The target is a YCII-related domain-containing protein from Actinomycetes.

Target sequence: MTARFAYFYLMGADTARIRSSARAHAEHWRTLALADYLGGPFGDRSGGLITFRADDVRDAERMVASDPFFLEGLLDSWTLKEWAVDGAPG

Starting minibinder sequence: RRRRAALFPELDDDAELRRALRVLSRLERRAREAYRRSRRGGLTPRDRRLARQVALIRARFAEDLSEFFPGVDFGARIDRAEALLRQV

Predicted complex (target, then binder):
């Protein structure tokens, strides 16, 4: 049984390190090949939204904890929530 | 090595270890600055979130990275950061 998660994050102020980590951040999520994946940066690039299925909250937390933006301390804020989508199994 | 277990799957083992230790060093430094700011009155919302961030990183390192680098004490650096943050 899997659940759907939403990961919302805002970028911090260290623009040089953010730029140098952006490819690794995108690669991390792409290579996970998660079911029902939909994600990307906001249009103004202030942060991003990533949604996906995972086995449970612990699994989702491990995916977030492995994100270079998270690991390198480049985020101003983040939120990870299980997300009940209309029609999704439960 | 399993792809989903690696923190930096594009790096070889030595490079991954060095980068992981650098991550932990930065984390400890951030904990020290948060502690200093808590004493001075300049604590930020980002500082207040740091304890949760450390907890997630510990879970990842303790469960996955330690399996690949069994002779490395990742816990010591994480322990120092957590000890500082308990006083924030």
């Amino acid at each position: 049984m899997t659940a759907r998660f939403a990961y919302f994050y805002l970028m911090g102020a260290d623009t040089a390190r953010i730029r140098s980590s952006a490819r690794a951040h995108a690669e991390h999520w792409r290579t996970l090949a998660l079911a029902d994946y939909l994600g990307g940066p906001f249009g103004d690039r202030s942060g991003g939204l990533i949604t996906f299925r995972a086995d449970d909250v612990r699994d989702a937390e491990r995916m977030v904890a492995s994100d270079p933006f998270f690991l390198e301390g480049l985020l101003d804020s983040w939120t990870l929530k299980e997300w009940a989508v209309d029609g999704a199994p439960g | 090595r399993r792809r989903r277990a690696a923190l930096f799957p594009e790096l070889d083992d030595d490079a991954e270890l060095r980068r992981a230790l650098r991550v932990l060093s930065r984390l400890e430094r951030r904990a020290r600055e948060a502690y200093r700011r808590s004493r001075r009155g300049g604590l930020t919302p980002r500082d207040r979130r740091l304890a949760r961030q450390v907890a997630l990183i510990r879970a990842r390192f303790a469960e996955d990275l330690s399996e690949f680098f069994p002779g490395v004490d990742f816990g010591a650096r994480i322990d120092r950061a957590e000890a500082l943050l308990r006083q924030v």

All structures and binding effects here are computed predictions, and none has been tested by experiment.

The first variant makes the binder edits Arg46Tyr/Arg49Ser, both in helix 2. Arg46 hydrogen-bonds to the target backbone at Gly73 and Leu75, while Arg49 bonds to it at Asp76 and rests against target Ser77. The variant ranks worse than the starting design, which remains the incumbent. Tyr46 lies against target Leu75 and Asp76, Ser49 only grazes target Trp78, and binder Glu63 loses its salt bridge to target Arg62. Giving up the backbone hydrogen bonds is a likely cost.

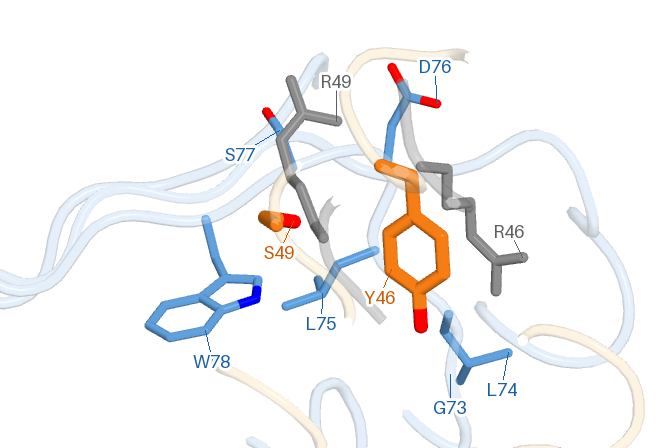
Arg46Tyr/Arg49Ser beside target residues Gly73 to Trp78, with old side chains in gray, new ones in orange and target residues in blue. These views use one predicted model apiece and draw its polar contacts as dashes; only those that persist from model to model count as bonds in the text.

Val23Thr/Arg46Met/Glu63Ser alters a helix 1 contact with target Leu71, the backbone bonds made by Arg46, and the salt bridges from Glu63 to target Arg58 and Arg62. Predicted binding is far weaker. The binder cannot be placed reliably, so its new contacts are unknown. Removing polar anchors at both ends of the interface may be too much at once.

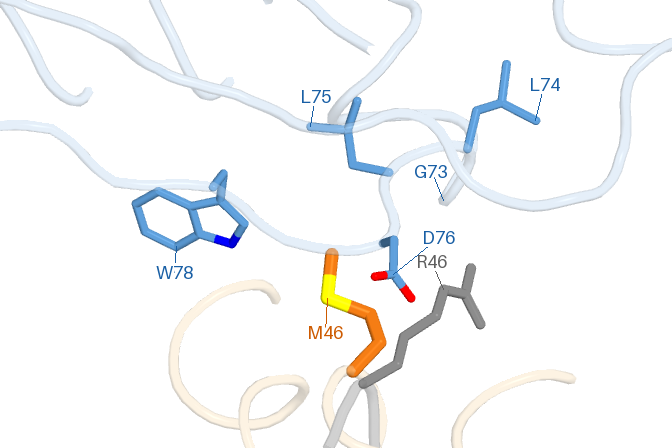
Arg46Met near target Gly73, Leu75 and Asp76.

Arg49Gln changes only the residue that bonds to the backbone of target Asp76 and touches Ser77. This variant outperforms the starting design in silico and becomes the incumbent. Gln49 nestles against target Ser77 and Trp78 and hydrogen-bonds to the Trp78 backbone. Binder Arg46 gains a backbone-to-backbone bond with target Asp76, although Glu63 loses its bridge to target Arg58. The shorter amide, able to donate and accept hydrogen bonds, seems well suited to this target strand.

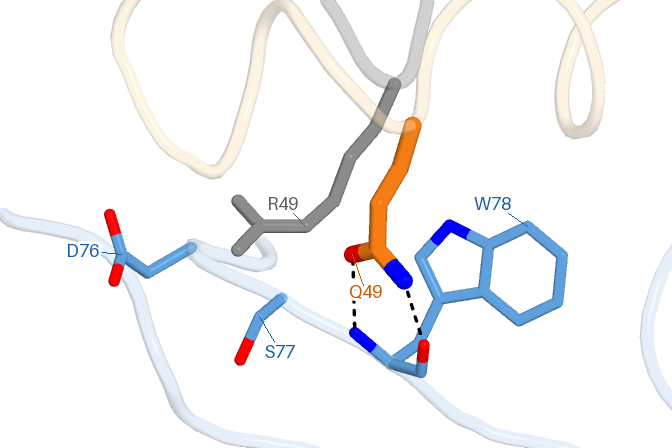
Arg49Gln alongside target Asp76, Ser77 and Trp78.

Pro45Arg/Arg46Ala edits the beginning of helix 2. Pro45 scarcely reaches target Asp76, whereas Arg46 contacts it and bonds to the target backbone at Gly73 and Leu75. Predicted binding is stronger, and both edits are carried forward. Arg45 forms a salt bridge with target Asp76 and leans on Ser77. Ala46 retains just the backbone-to-backbone bond with Asp76, and binder Arg52 loses its bridge to target Glu61. The new charge pair plausibly outweighs these losses, though neither edit is tested alone.

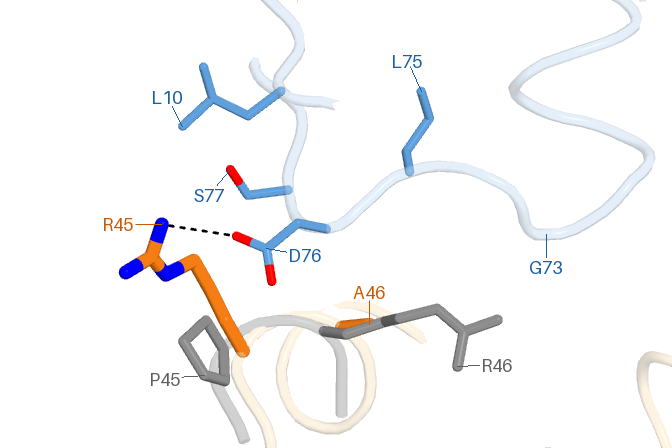
Pro45Arg/Arg46Ala with target Gly73, Leu75, Asp76 and Ser77.

In Arg26Met/Arg30Gln/Asp64Asn, three charges are removed. Arg26, in helix 1, sits against the similarly charged target Arg17, while Arg30 and Asp64 merely brush target Gly73 and Arg62, respectively. The variant ranks far worse than the incumbent. Met26 touches target Arg17 and Glu72, Gln30 stays marginal, Asn64 has no lasting contact, and binder Arg52 regains its bridge. These contacts do not explain so large a drop.

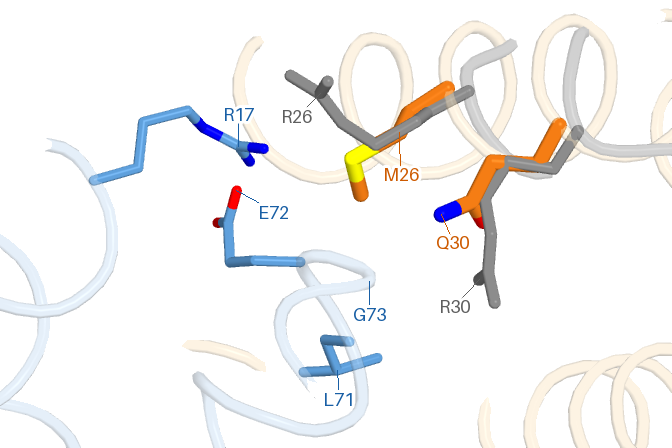
Arg26Met/Arg30Gln facing target Arg17, Glu72 and Gly73.

Arg26Trp/Arg52Ile/Arg60Leu makes three arginines hydrophobic. Arg26 neighbors target Arg17; in helix 2, Arg52 rests on target Trp78, and Arg60 contacts target Ala65 and hydrogen-bonds to Ser66. In silico, the variant underperforms by a wide margin. Trp26 meets target Arg17 and Glu72, Ile52 still meets Trp78, and Leu60 lies against target Arg62, Ala65 and Ser66 without the hydrogen bond. Greasy side chains may be a poor match for these largely polar surroundings.

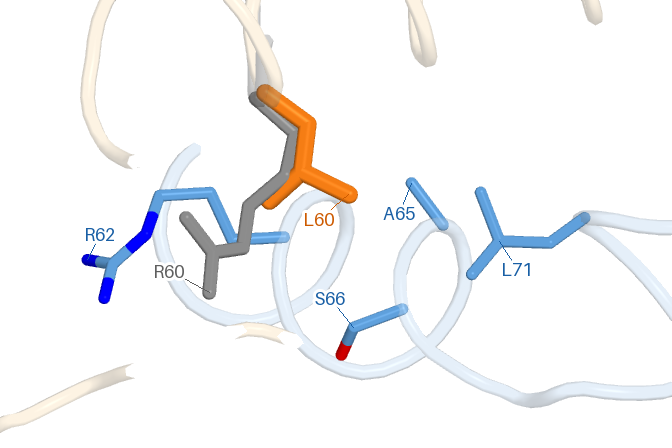
Arg60Leu among target Arg62, Ala65, Ser66 and Leu71.

Glu16Leu replaces a helix 1 residue that has no persistent contact with the target. Predicted binding is weaker. Leu16 makes no such contact either, but binder Arg60 loses its hydrogen bond to target Ser66 and approaches the positive charge of target Arg58. Any effect is presumably indirect.

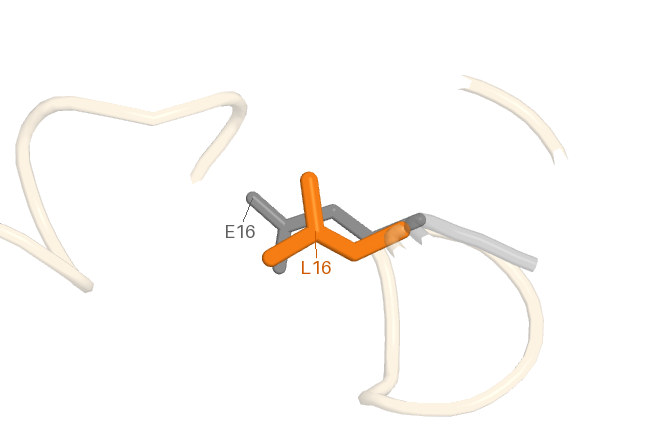
Glu16Leu, with no target residue near enough to draw.

The next variant is Ala46Leu/Arg60His. Ala46 shares a backbone hydrogen bond with target Asp76, and Arg60 engages target Ala65 and Ser66. The pair ranks far worse. Leu46 preserves the backbone bond and adds packing against Asp76, while His60 shifts to target Arg58, Glu61 and Arg62, hydrogen-bonding to Glu61. Leaving Ala65 and Ser66 is a plausible cause, although the bulkier leucine could also contribute.

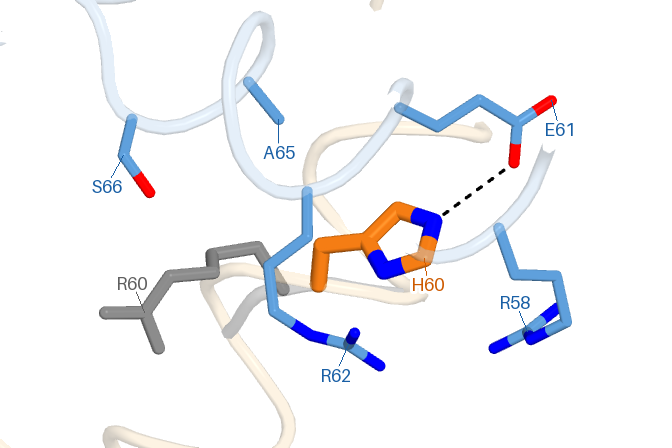
Arg60His with target Arg58, Glu61, Arg62, Ala65 and Ser66.

Arg26Gln/Arg30His/Phe61Ile changes the arginine beside target Arg17, along with two residues that just skim target Gly73 and Leu71. It underperforms the incumbent in silico. Gln26 hydrogen-bonds to Arg17, His30 and Ile61 make no stable target contact, and binder Arg60 sits close to target Arg62. Relieving one repulsion is apparently not enough, perhaps because another appears or because Phe61 helps support the binder's fold.

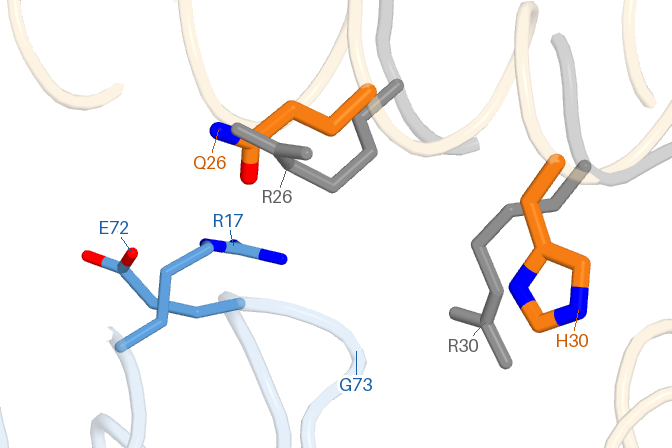
Arg26Gln/Arg30His near target Arg17, Glu72 and Gly73.

Val23Phe/Arg45Trp puts aromatic rings in place of the valine touching target Leu71 and the arginine paired with target Asp76. Predicted binding is much weaker, and no dependable arrangement of the complex emerges. Tryptophan cannot reproduce the salt bridge, and phenylalanine may be too large for the space beside Leu71.

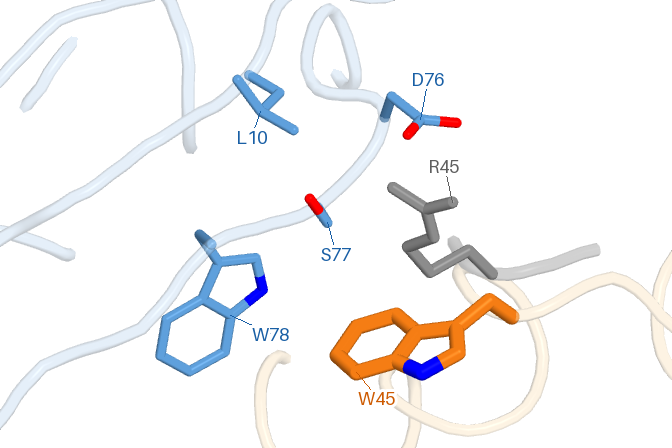
Arg45Trp, overlaid on the incumbent's pose, with target Leu10, Asp76, Ser77 and Trp78.

Arg52Phe/Ile57Phe/Asp64Tyr adds rings along helix 2. Arg52 contacts target Trp78, Ile57 fits against target Phe70 and Leu71, and Asp64 lightly touches target Arg62. This variant ranks far worse. Its position on the target is too uncertain to read contacts from. One possibility is that Phe57 crowds a hydrophobic patch that isoleucine already fills.

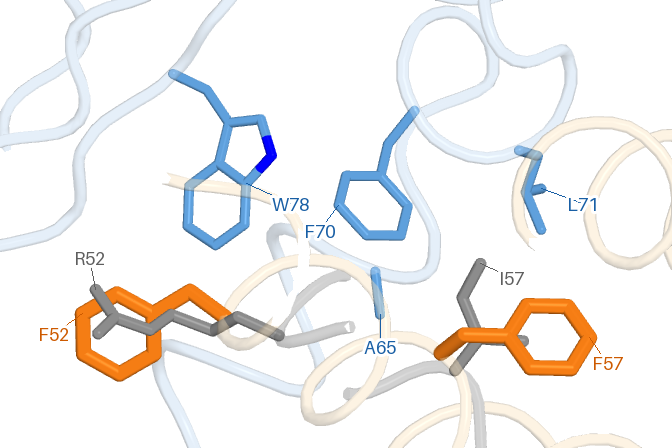
Arg52Phe/Ile57Phe beside target Ala65, Phe70, Leu71 and Trp78.

Arg19Lys/Val23Ser edits helix 1, where Arg19 forms a salt bridge with target Glu72 and Val23 rests against target Leu71. The result is weaker predicted binding. Ser23 still touches Leu71 and adds a hydrogen bond to Glu72, but Lys19 holds no consistent contact. Keeping the charge does not keep the bridge here, possibly because arginine's reach and broad tip matter.

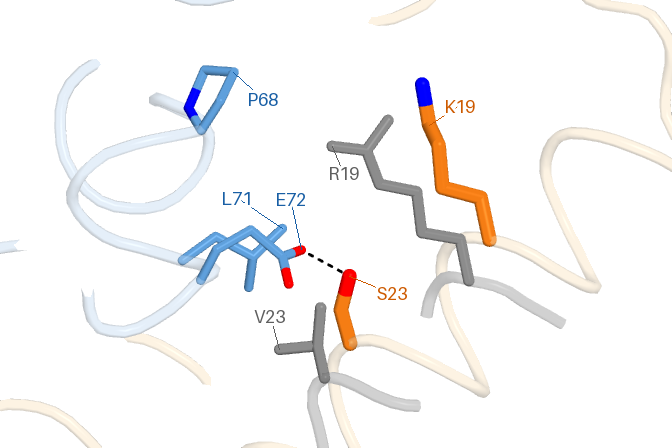
Arg19Lys/Val23Ser with target Pro68, Leu71 and Glu72.

Arg30Gly/Leu56Asp/Phe61Tyr involves two residues at the fringe of target Gly73 and Leu71, plus Leu56, which lies mid-helix against target Glu61, Phe70 and Trp78. The variant underperforms heavily in silico and yields no trustworthy binding geometry. Aspartate would put a negative charge beside aromatic rings and a glutamate, which is probably unfavorable, and glycine may also loosen helix 1.

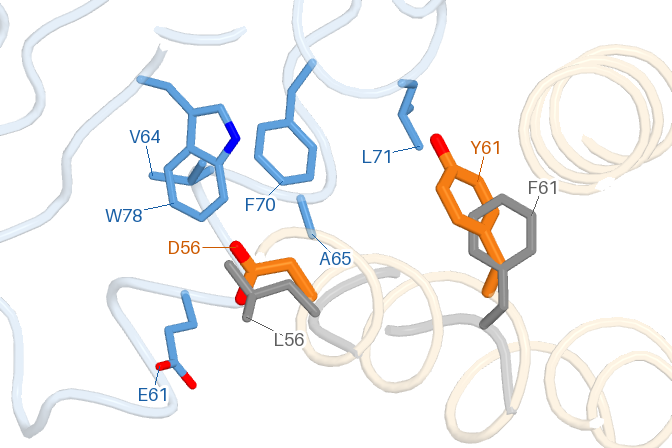
Leu56Asp/Phe61Tyr, overlaid on the incumbent's pose, with target Glu61, Phe70, Leu71 and Trp78.

With Leu7Phe/Arg30Gln, the edits fall on a loop leucine touching target Ser66 and Leu71 and on the arginine grazing target Gly73. The variant ranks worse. Phe7 keeps only the Leu71 contact, and Gln30 remains peripheral. Elsewhere, binder Arg26 meets target Glu72 and binder Arg52 bridges to target Glu61. Despite those gains, the ring may fit less well than leucine beside Ser66.

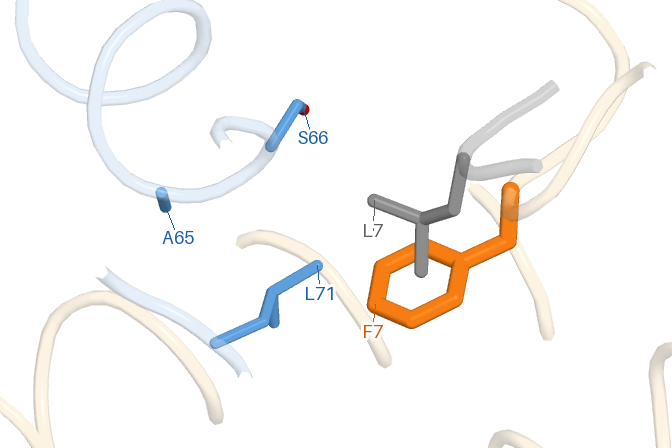
Leu7Phe next to target Ala65, Ser66 and Leu71.

Glu16Leu/Phe68Arg/Ala81Val changes one residue in each of the binder's three helices, none in sustained contact with the target. Predicted binding is stronger, making this the incumbent. The new side chains also stay off the target. However, binder Phe8 now touches target Pro68 and binder Arg52 recovers its bridge to target Glu61, while Arg60 nears the like charge of target Arg62. A subtle change in the binder's shape or charge may be responsible. Since Glu16Leu alone ranks worse, the gain appears to need at least one of its companions.

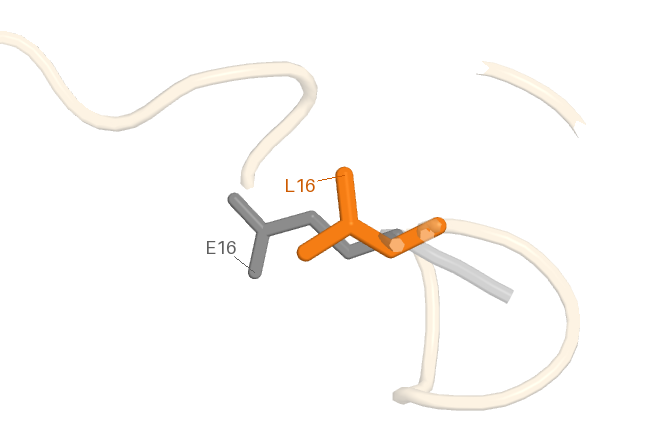
Glu16Leu in close-up, with the target too distant to appear.

Gln49Glu swaps an amide for an acid at the residue that contacts target Ser77 and Trp78 and bonds to the Trp78 backbone. It underperforms the new incumbent in silico. Glu49 keeps only a glancing contact with Trp78. Charged glutamate has nearly the same shape but cannot donate a hydrogen bond, and nearby target Asp76 may repel it.

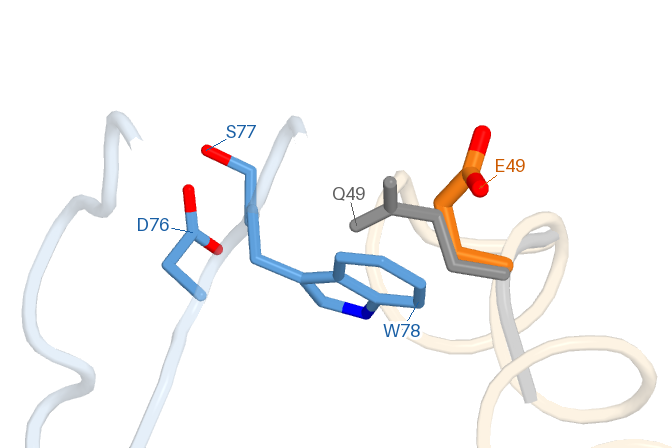
Gln49Glu alongside target Asp76, Ser77 and Trp78.

Ala46Lys/Arg60Tyr replaces the alanine whose backbone bonds to target Asp76 and the arginine contacting target Arg62, Ala65 and Ser66. Predicted binding is far weaker. Lys46 bonds to the target backbone at Leu75 instead, and Tyr60 lies against target Ala65, Ser66 and Leu71 with no hydrogen bond. Binder Arg22 and Arg45 gain polar contacts, but binder Leu7 leaves target Ser66 and Leu71 for Arg62, and Phe8 loses target Pro68. The tyrosine may be displacing the binder's loop.

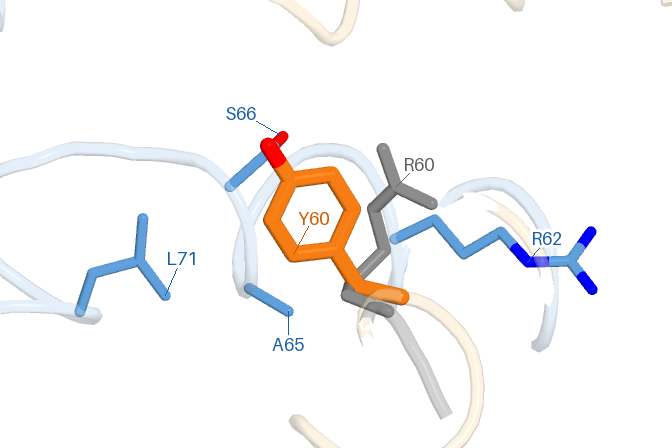
Arg60Tyr among target Arg62, Ala65, Ser66 and Leu71.

The best design overall carries Glu16Leu/Pro45Arg/Arg46Ala/Arg49Gln/Phe68Arg/Ala81Val. It ranks far better than the starting design, and its interface is predicted with confidence.

Final sequence: RRRRAALFPELDDDALLRRALRVLSRLERRAREAYRRSRRGGLTRADRQLARQVALIRARFAEDLSERFPGVDFGARIDRVEALLRQV

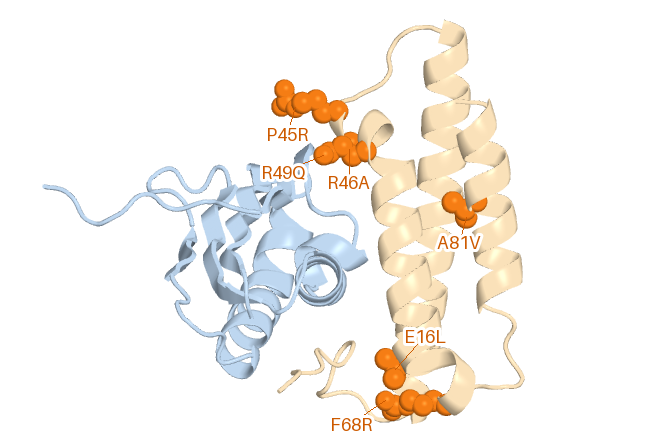
The whole final complex, with the target in pale blue, the binder in pale orange and side chains that differ from the start as orange spheres.

Against this target, the predictions favor a hydrophobic center bordered by well-placed polar contacts. Binder Leu56 and Ile57 cover target Phe70 and reach Trp78 and Leu71, while binder Leu7, Phe8 and Val23 gather around Leu71. Moderately sized aliphatic side chains seem preferred at binder positions 7, 23, 56 and 57. Variants with aromatic or polar replacements there all rank worse, though each carries other edits too.

Along the target strand, the clearest preference is for glutamine at binder position 49, where single edits place it above both arginine and glutamate. Binder Arg45 and Ala46 are favored as a pair, engaging the side chain and backbone of target Asp76. The best design also keeps hydrogen bonds from binder Gln53 to the target's Phe70 backbone and from binder Arg60 to target Ser66. Its Arg19, Arg52 and Glu63 form salt bridges with target Glu72, Glu61 and Arg62, respectively.

The predictions discourage adding bulk or charge to the hydrophobic center, and they give no support for replacing binder Arg26 or Arg60 simply because a target arginine is nearby. Edits away from the interface can strengthen predicted binding, but they are best judged in the combination in which they will be used.